# Side-chain swaps in an antibody Fv against a lipoyl-binding domain

The target was a bacterial lipoyl-binding domain-containing protein.

Target sequence: MSTSDLLSEMPGSVVSIEKTVGDSVEADETILVIEAMKMEIPVAAPRAGKISTILVGPGDQISEGQKLAVIEF

Starting Fv, numbered sequentially along each chain: VH: EVQLVQSGAEVKKPGESLKISCKGSGYDFKMYGIGWVRQMPGKGLEWMGYILPVISYTRYSEKFKVQVTISADKSISTAYLQWSSLKASDTAMYYCARADYIEGYIVQLAVWGQGTLVTVSS VL: DIVMTQTPLSLSVTPGQPASISCRSSQSLVNKDGNNDLHWYLQKPGQSPQLLIYEASNRFSGVPDRFSGSGSGTDFTLKISRVEAEDVGVYYCMQDGEVPYTFGQGTKVEIK

Predicted structure:
């Protein structure tokens, strides 16, 4: 069982969480949406897997490099 | 010092391809959005689209969406505007402009390049 | 698309006299934080546009205090208290609250 961390590549804030722990996702499927630079930017799964943890919620401020979720594959 | 340096003037014929560049320096290039603005001869300013290089996120004005491609190469701090097939009506000055964080505000098109004149003669 | 309408489109001003430029938007530019997503630019002859005023009323770094911006919602004004020769050019308002970002038509200011 391998895991992958879903990291934010930039500072911003969380707009919404589109998935639930335990959900299966495909590559490029949106897991959550952040706001940065006045834009709502989807954060997508890098590969197919299953969401094991979601570490943030709507309204949370996030930093560059911050872990947002963990995906098992 | 934050600077945007654009590639030199171009003279092209209809149907030719073109890729012009905008090199950013003096800041962390990937973390600031770059917009492209057209100014046709004797006319005003038109926003064409925008890229956020860190994630290659683009947005286009619907008018330009199928006419041009906006891209960036983070490794050389450069944004691009390109046409696959130029038309005479593409003759214009093209500016790149960077977003900025000013006193807690996000301001699009805050810092501007010098412009690239593109002439397409039929 | 948000339409930005500037008036007048042209001004001829005696040196040292005030100038006033209006910008109206087809919808409110007030964002979710209560600020106005409205900016003013000057394009001097042969030069790139440069930011003058951001968020309706704030002077950008290095902009002389003879420039001031005011207004909120849909109605905005740029004022130059005493026009100088270096102020010649085309002034644009622009909104960045909604894609596509849109400019006014421009107001050409010249010295008579």
């Amino acid at each position: 069982m391998s895991t992958s961390d879903l990291l934010s590549e930039m500072p911003g804030s969380v707009v919404s969480i589109e998935k639930t722990v335990g959900d299966s996702v495909e590559a490029d499927e949106t897991i959550l949406v952040i706001e940065a630079m006045k834009m709502e930017i989807p954060v997508a799964a890098p590969r197919a897997g299953k969401i094991s943890t979601i570490l943030v919620g709507p309204g949370d401020q996030i930093s560059e490099g911050q872990k947002l979720a963990v995906i098992e594959f | 010092e934050v600077q945007l340096v654009q590639s030199g003037a171009e003279v092209k014929k209809p149907g030719e391809s073109l890729k012009i560049s905008c090199k950013g320096s003096g800041y962390d290039f990937k973390m600031y959005g770059i917009g492209w603005v057209r100014q046709m001869p004797g006319k005003g300013l038109e926003w064409m689209g925008y890229i956020l290089p860190v994630i290659s996120y683009t947005r286009y004005s619907e008018k330009f969406k199928v006419q041009v491609t906006i891209s960036a190469d983070k490794s050389i701090s450069t944004a691009y505007l390109q046409w696959s097939s130029l038309k005479a009506s593409d003759t214009a000055m093209y500016y790149c402009a960077r977003a900025d964080y000013i006193e807690g505000y996000i301001v699009q098109l805050a810092v501007w390049g010098q412009g690239t004149l593109v002439t397409v003669s039929s | 698309d948000i339409v930005m309408t500037q008036t007048p489109l042209s001004l001829s001003v005696t040196p040292g006299q005030p100038a006033s430029i209006s910008c109206r938007s087809s919808q409110s530019l007030v964002n979710k934080d209560g600020n106005n997503d409205l900016h003013w630019y000057l394009q001097k002859p042969g030069q790139s546009p440069q930011l003058l005023i951001y968020e309706a009323s704030n002077r950008f770094s290095g902009v002389p205090d003879r420039f001031s911006g005011s207004g909120s919602g849909t109605d905005f004004t740029l004022k130059i208290s005493r026009v100088e020769a270096e102020d010649v050019g085309v002034y644009y308002c622009m909104q960045d609250g909604e894609v596509p970002y849109t400019f006014g038509q421009g107001t050409k200011v010249e010295i008579k």

All structures and binding changes below were computed, not measured.

## 1. Heavy-chain Gly33Trp and light-chain Asp37Tyr

In the starting Fv, the first template, heavy-chain Gly33 (CDR-H1) grazed target Met37, and light-chain Asp37 (CDR-L1) formed a salt bridge with target Lys38. With tryptophan and tyrosine in their places, predicted binding was weaker. No reliable pose emerged, and neither swap could be blamed alone.

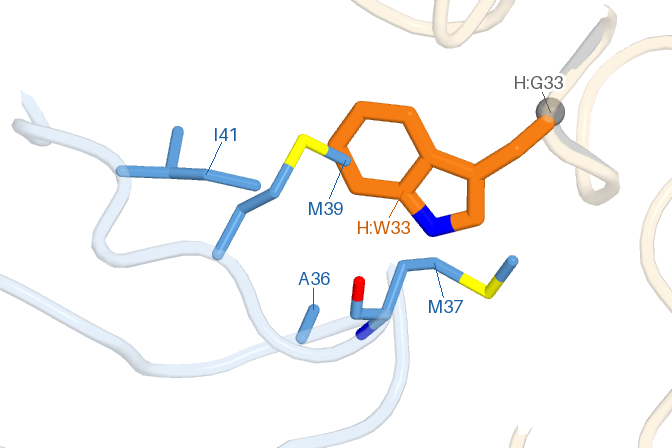
Heavy-chain Gly33Trp laid onto the template's pose, with the old residue gray, the new one orange, and target Ala36, Met37, Met39 and Ile41 blue. Each close-up shows one of several predicted models, with close polar atoms joined by dashes; only those that persist from model to model count as bonds in the text.

## 2. Heavy-chain Ile106Val

Heavy-chain Ile106 in CDR-H3 lay against target Met37 and Lys38, its backbone hydrogen-bonding to the lysine. Shortening it to valine was expected to enhance affinity, and this design became the template. Valine kept those contacts, while heavy-chain Tyr57 gained one with target Pro42. The smaller side chain may have let the Fv settle differently.

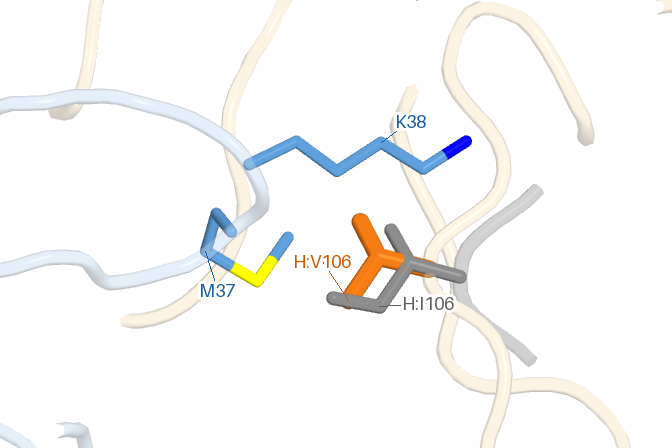
Heavy-chain Ile106Val beside target Met37 and Lys38.

## 3. Light-chain Asp37Leu

Leucine replaced light-chain Asp37, a salt-bridge partner of target Lys38. Predicted affinity fell sharply. The complex could not be modelled with confidence, but leucine probably left the lysine's positive charge facing hydrocarbon where a carboxylate had been.

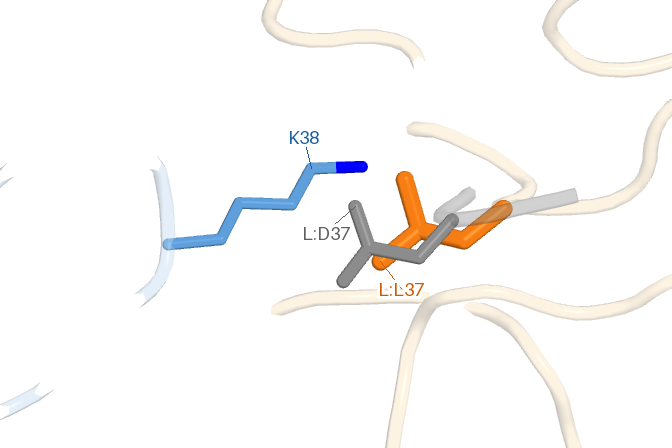
Light-chain Asp37Leu beside target Lys38.

## 4. Heavy-chain Met31Tyr and light-chain Lys32Tyr

Tyrosines replaced heavy-chain Met31 (CDR-H1), which rested on target Met10, and light-chain Lys32 (CDR-L1), which paired with target Glu35. By the model, this design was less likely to bind. Its pose was uncertain, and either the missing charge pair or an ill-fitting ring could have contributed.

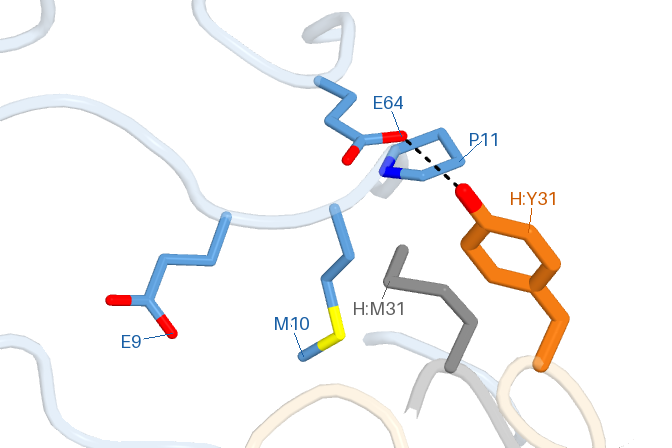
Heavy-chain Met31Tyr with target Glu9, Met10, Pro11 and Glu64.

## 5. Heavy-chain Gly33Asp

Heavy-chain Gly33, only just within reach of target Met37, became aspartate. Predicted binding was much weaker, and no dependable pose was found. A carboxylate near the target's methionines would probably shed water without gaining a charged partner.

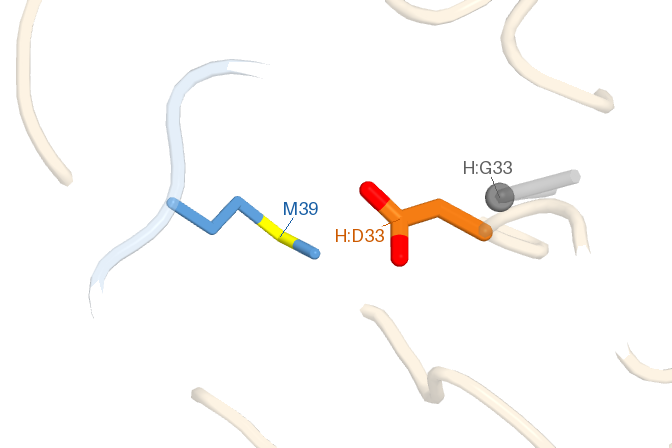
Heavy-chain Gly33Asp near target Met39.

## 6. Heavy-chain Val106Phe

Phenylalanine replaced heavy-chain Val106, which nestled against target Met37 and Lys38. The swap was expected to reduce affinity. Its contacts could not be assigned, but the earlier preference for valine over isoleucine suggested little room for a ring.

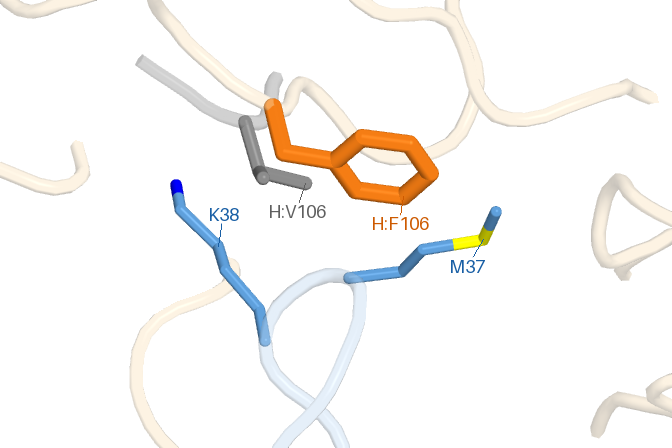
Heavy-chain Val106Phe with target Met37 and Lys38.

## 7. Heavy-chain Tyr101Phe and light-chain Asp96Lys

Heavy-chain Tyr101 (CDR-H3), in contact with target Met37, lost its hydroxyl, while light-chain Asp96 (CDR-L3), salt-bridged to target Lys38, became lysine. Predicted binding was greatly reduced, leaving no trustworthy pose. Repulsion between lysines seemed the likelier cause, though the swaps were not separated.

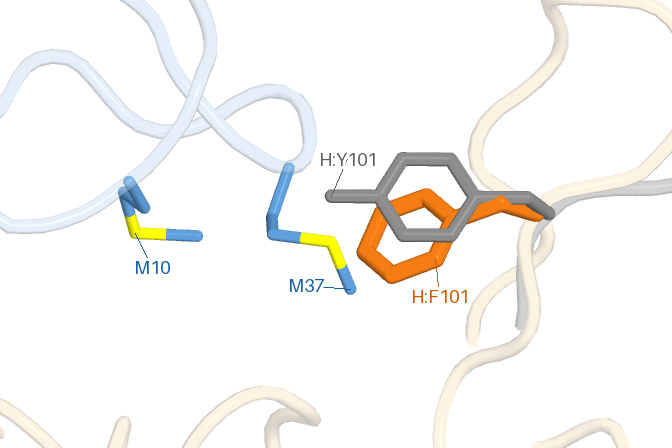
Heavy-chain Tyr101Phe laid onto the template's pose, with target Met10 and Met37.

## 8. Heavy-chain Gly33Pro

Proline replaced heavy-chain Gly33 and its glancing contact with target Met37. Predicted affinity rose, and the swap joined heavy-chain Val106 in the template. Proline packed against both Met37 and Met39 of the target. Its compact, nonpolar ring plausibly filled a gap, and its restricted backbone may have steadied CDR-H1.

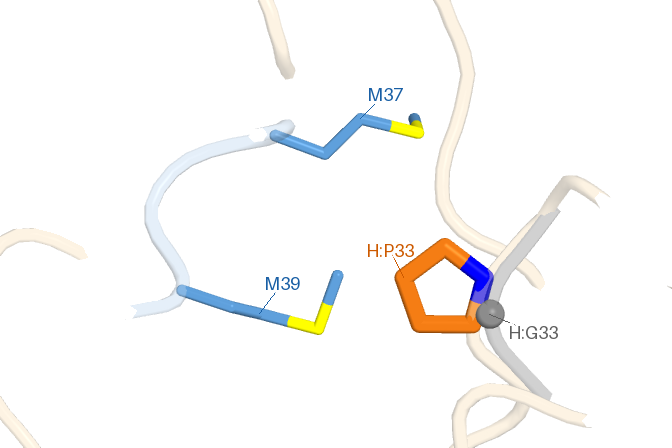
Heavy-chain Gly33Pro with target Met37 and Met39.

## 9. Heavy-chain Met31Ile

Heavy-chain Met31, lying against target Met10, was swapped for isoleucine. Predicted binding was reduced. Isoleucine only brushed target Glu9, Met10 and Met37, which suggested that a shorter, branched side chain lacked methionine's flexible reach.

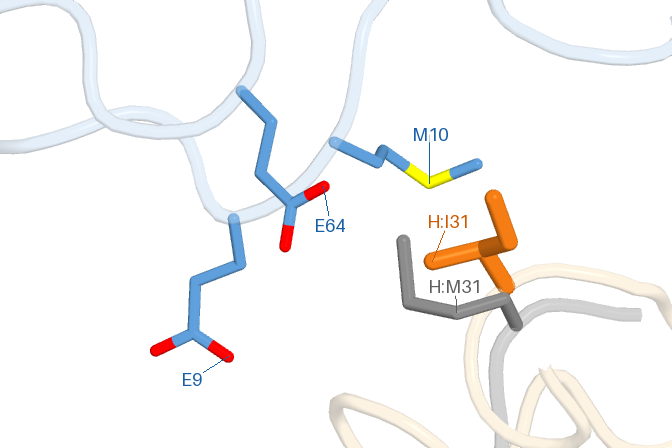
Heavy-chain Met31Ile with target Glu9, Met10 and Glu64.

## 10. Heavy-chain Pro33Asn and Val106Ile

Asparagine replaced heavy-chain Pro33, which touched target Met37 and Met39, and isoleucine returned at heavy-chain position 106, against target Met37 and Lys38. The model made this design far less likely to bind. Isoleucine kept valine's contacts, but asparagine held only target Met39, and heavy-chain Tyr32 lost its contact with target Met37. Looser packing around that methionine probably added to the disadvantage of isoleucine seen in design 2.

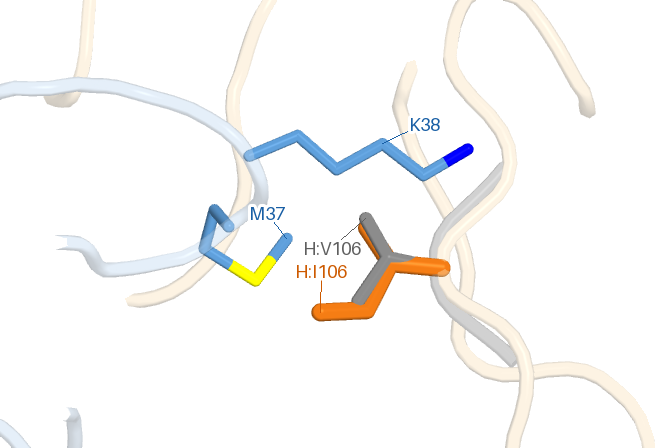
Heavy-chain Val106Ile beside target Met37 and Lys38.

## 11. Heavy-chain Leu52Phe

Heavy-chain Leu52 in CDR-H2, in contact with target Met10 and Met39, became phenylalanine. Predicted binding was essentially unchanged, so the template kept leucine. The ring retained both contacts and reached target Ile41, while heavy-chain Ile55 picked up target Met10. The contacts did not explain why this extra packing brought no gain.

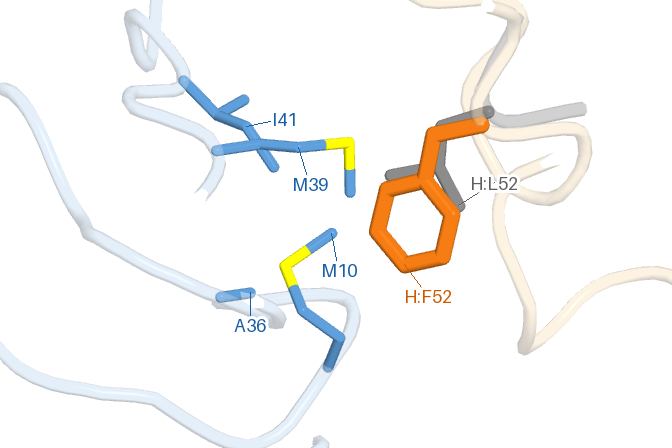
Heavy-chain Leu52Phe among target Met10, Ala36, Met39 and Ile41.

## 12. Light-chain Asp96Asn

Light-chain Asp96, which both pressed against target Lys38 and paired with its charge, became asparagine. Predicted affinity fell steeply, and the pose was unresolved. Because asparagine has nearly the same shape but is neutral, the negative charge was probably what mattered.

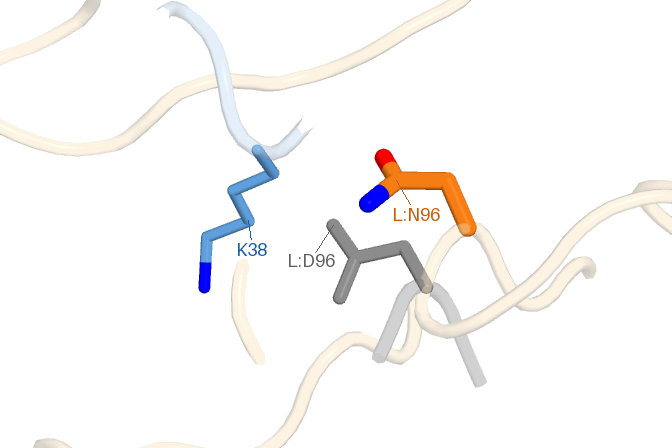
Light-chain Asp96Asn beside target Lys38.

## 13. Heavy-chain Pro33Ile

Isoleucine took the place of heavy-chain Pro33, which lay against target Met37 and Met39. Predicted binding was far weaker. No reliable structure showed why, but nonpolar character alone was evidently insufficient, pointing to proline's particular shape or backbone constraint.

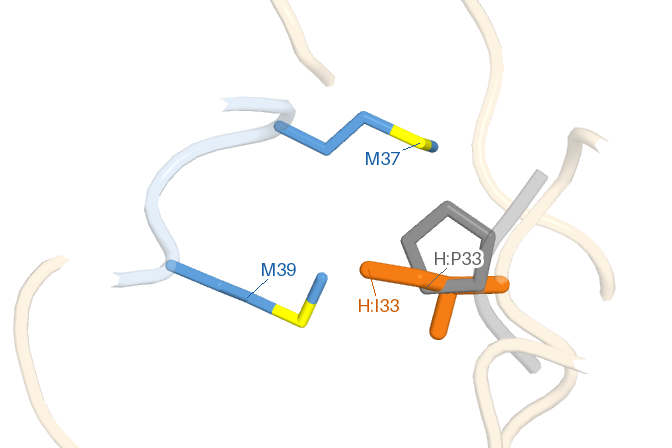
Heavy-chain Pro33Ile with target Met37 and Met39.

## 14. Light-chain His39Leu

Light-chain His39 in CDR-L1, in marginal contact with target Lys38, became leucine. This was expected to reduce affinity greatly, and the Fv could not be placed with confidence. So faint a contact did not explain the loss, although histidine may have supported the polar surroundings of the lysine.

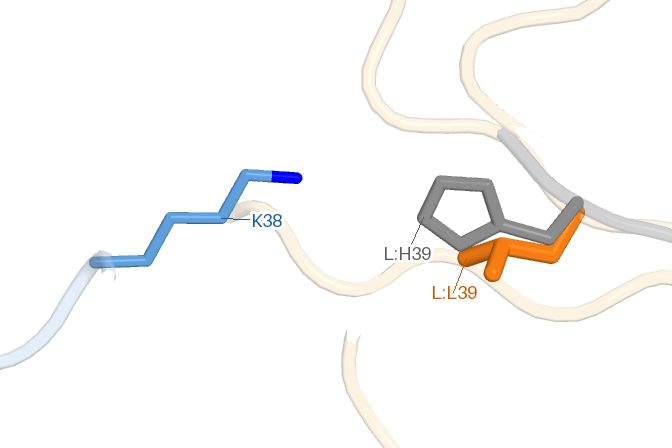
Light-chain His39Leu laid onto the template's pose, beside target Lys38.

## 15. Light-chain Asp37Tyr

Light-chain Asp37, salt-bridged to target Lys38, again became tyrosine, this time as a single swap. Predicted affinity fell. Tyrosine leaned on the lysine without pairing with its charge. Light-chain Lys32 also lost its bridge to target Glu35, and light-chain Asp96 its close packing with target Lys38. The ring's contact probably made up only partly for the missing carboxylate.

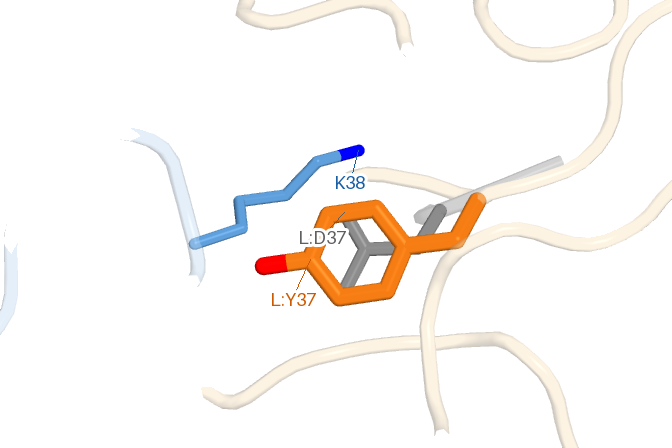
Light-chain Asp37Tyr beside target Lys38.

## 16. Heavy-chain Leu52Ser and Tyr101Met

Serine replaced heavy-chain Leu52, which touched target Met10 and Met39, and methionine replaced heavy-chain Tyr101, which touched target Met37. Together they gave weaker predicted binding. Serine kept only target Met39, and the new methionine scarcely reached target Met37, although heavy-chain Val54 gained target Met10. Thinner nonpolar packing at either site could have been responsible.

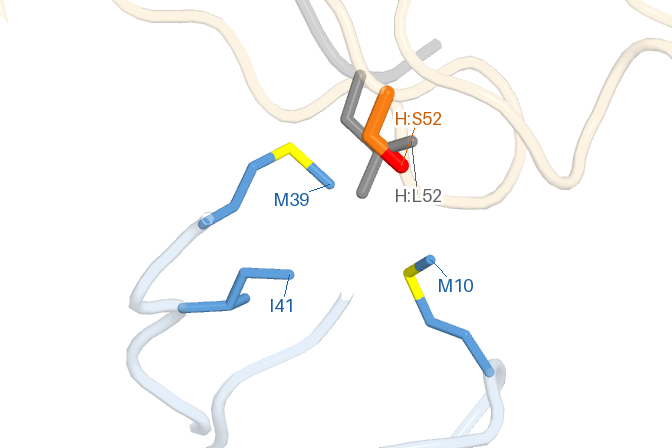
Heavy-chain Leu52Ser with target Met10, Met39 and Ile41.

## 17. Heavy-chain Tyr50Asn and Ile55Val

In CDR-H2, heavy-chain Tyr50 rested on target Met39, and heavy-chain Ile55 on target Glu9 and Ile41. With asparagine and valine there, predicted binding was stronger, and this design became the template. Asparagine hardly met Met39 and valine kept only Glu9, but heavy-chain Leu52 now reached target Ile41, and heavy-chain Tyr57 and Arg59 reached target Met39. Removing bulk may have let these neighbours close in, though neither swap could be credited alone.

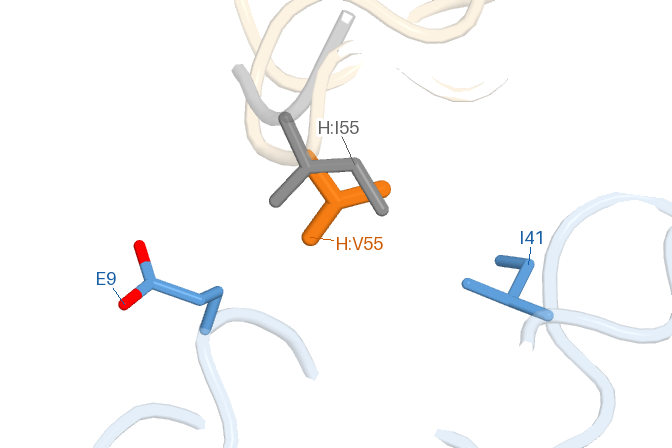
Heavy-chain Ile55Val with target Glu9 and Ile41.

## 18. Heavy-chain Val106Glu

Glutamate replaced heavy-chain Val106, which sat against target Met37 and Lys38. Predicted binding was reduced. Glutamate preserved valine's contacts and added hydrogen bonds to the backbone of both residues, but it also came close to target Glu35. Repulsion between the acids probably outweighed the new bonds.

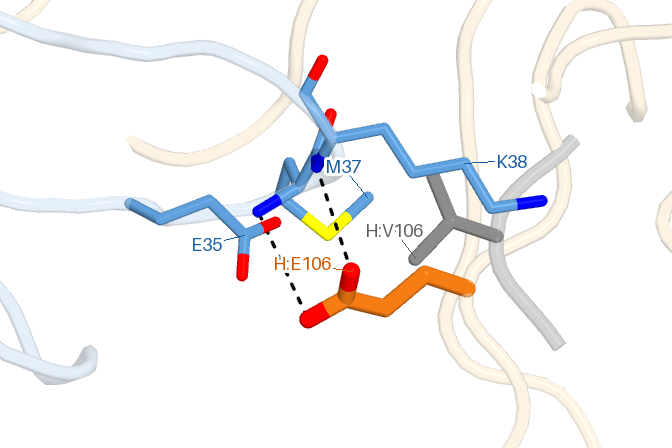
Heavy-chain Val106Glu with target Glu35, Met37 and Lys38.

## What the predictions favored

Design 17 was the best overall, carrying heavy-chain Gly33Pro, Tyr50Asn, Ile55Val and Ile106Val with an unaltered light chain. Its predicted binding was much stronger than that of the starting Fv, and its interface was modelled with moderate confidence.

Final Fv: VH: EVQLVQSGAEVKKPGESLKISCKGSGYDFKMYPIGWVRQMPGKGLEWMGNILPVVSYTRYSEKFKVQVTISADKSISTAYLQWSSLKASDTAMYYCARADYIEGYVVQLAVWGQGTLVTVSS VL: DIVMTQTPLSLSVTPGQPASISCRSSQSLVNKDGNNDLHWYLQKPGQSPQLLIYEASNRFSGVPDRFSGSGSGTDFTLKISRVEAEDVGVYYCMQDGEVPYTFGQGTKVEIK

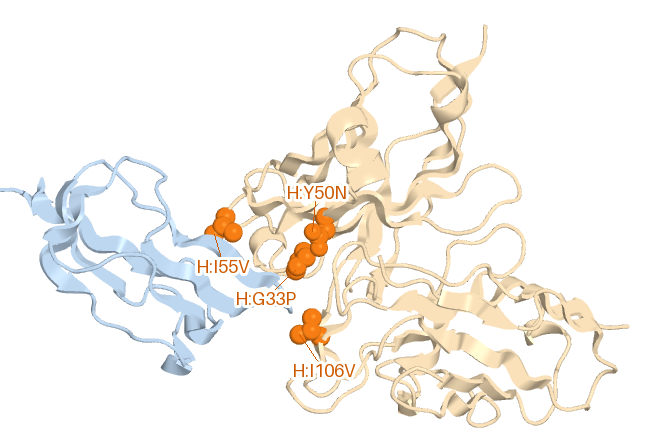
The whole final complex, with the target pale blue, the Fv pale orange and the side chains that differ from the start as orange spheres.

The predictions favored acids around target Lys38, supplied by light-chain Asp37, Glu55 and Asp96, with light-chain His39 retained nearby and light-chain Lys32 facing target Glu35. Glu55 was never varied, so its role rested on the modelled contact alone.

Around target Met10, Met37, Met39 and Ile41, they favored closely fitted, largely nonpolar heavy-chain residues: flexible methionine at 31, proline at 33, leucine or phenylalanine at 52, and valine at 106. The smaller pair at heavy-chain 50 and 55 was preferred jointly, with neighbouring Tyr57 and Arg59 covering target Met39. Heavy-chain Gln108 and the backbone of heavy-chain Val106 supplied hydrogen bonds.

The swaps to avoid, by the model, were those that removed a negative charge beside target Lys38, put an acid near the target's methionines or its Glu35, or enlarged heavy-chain position 106.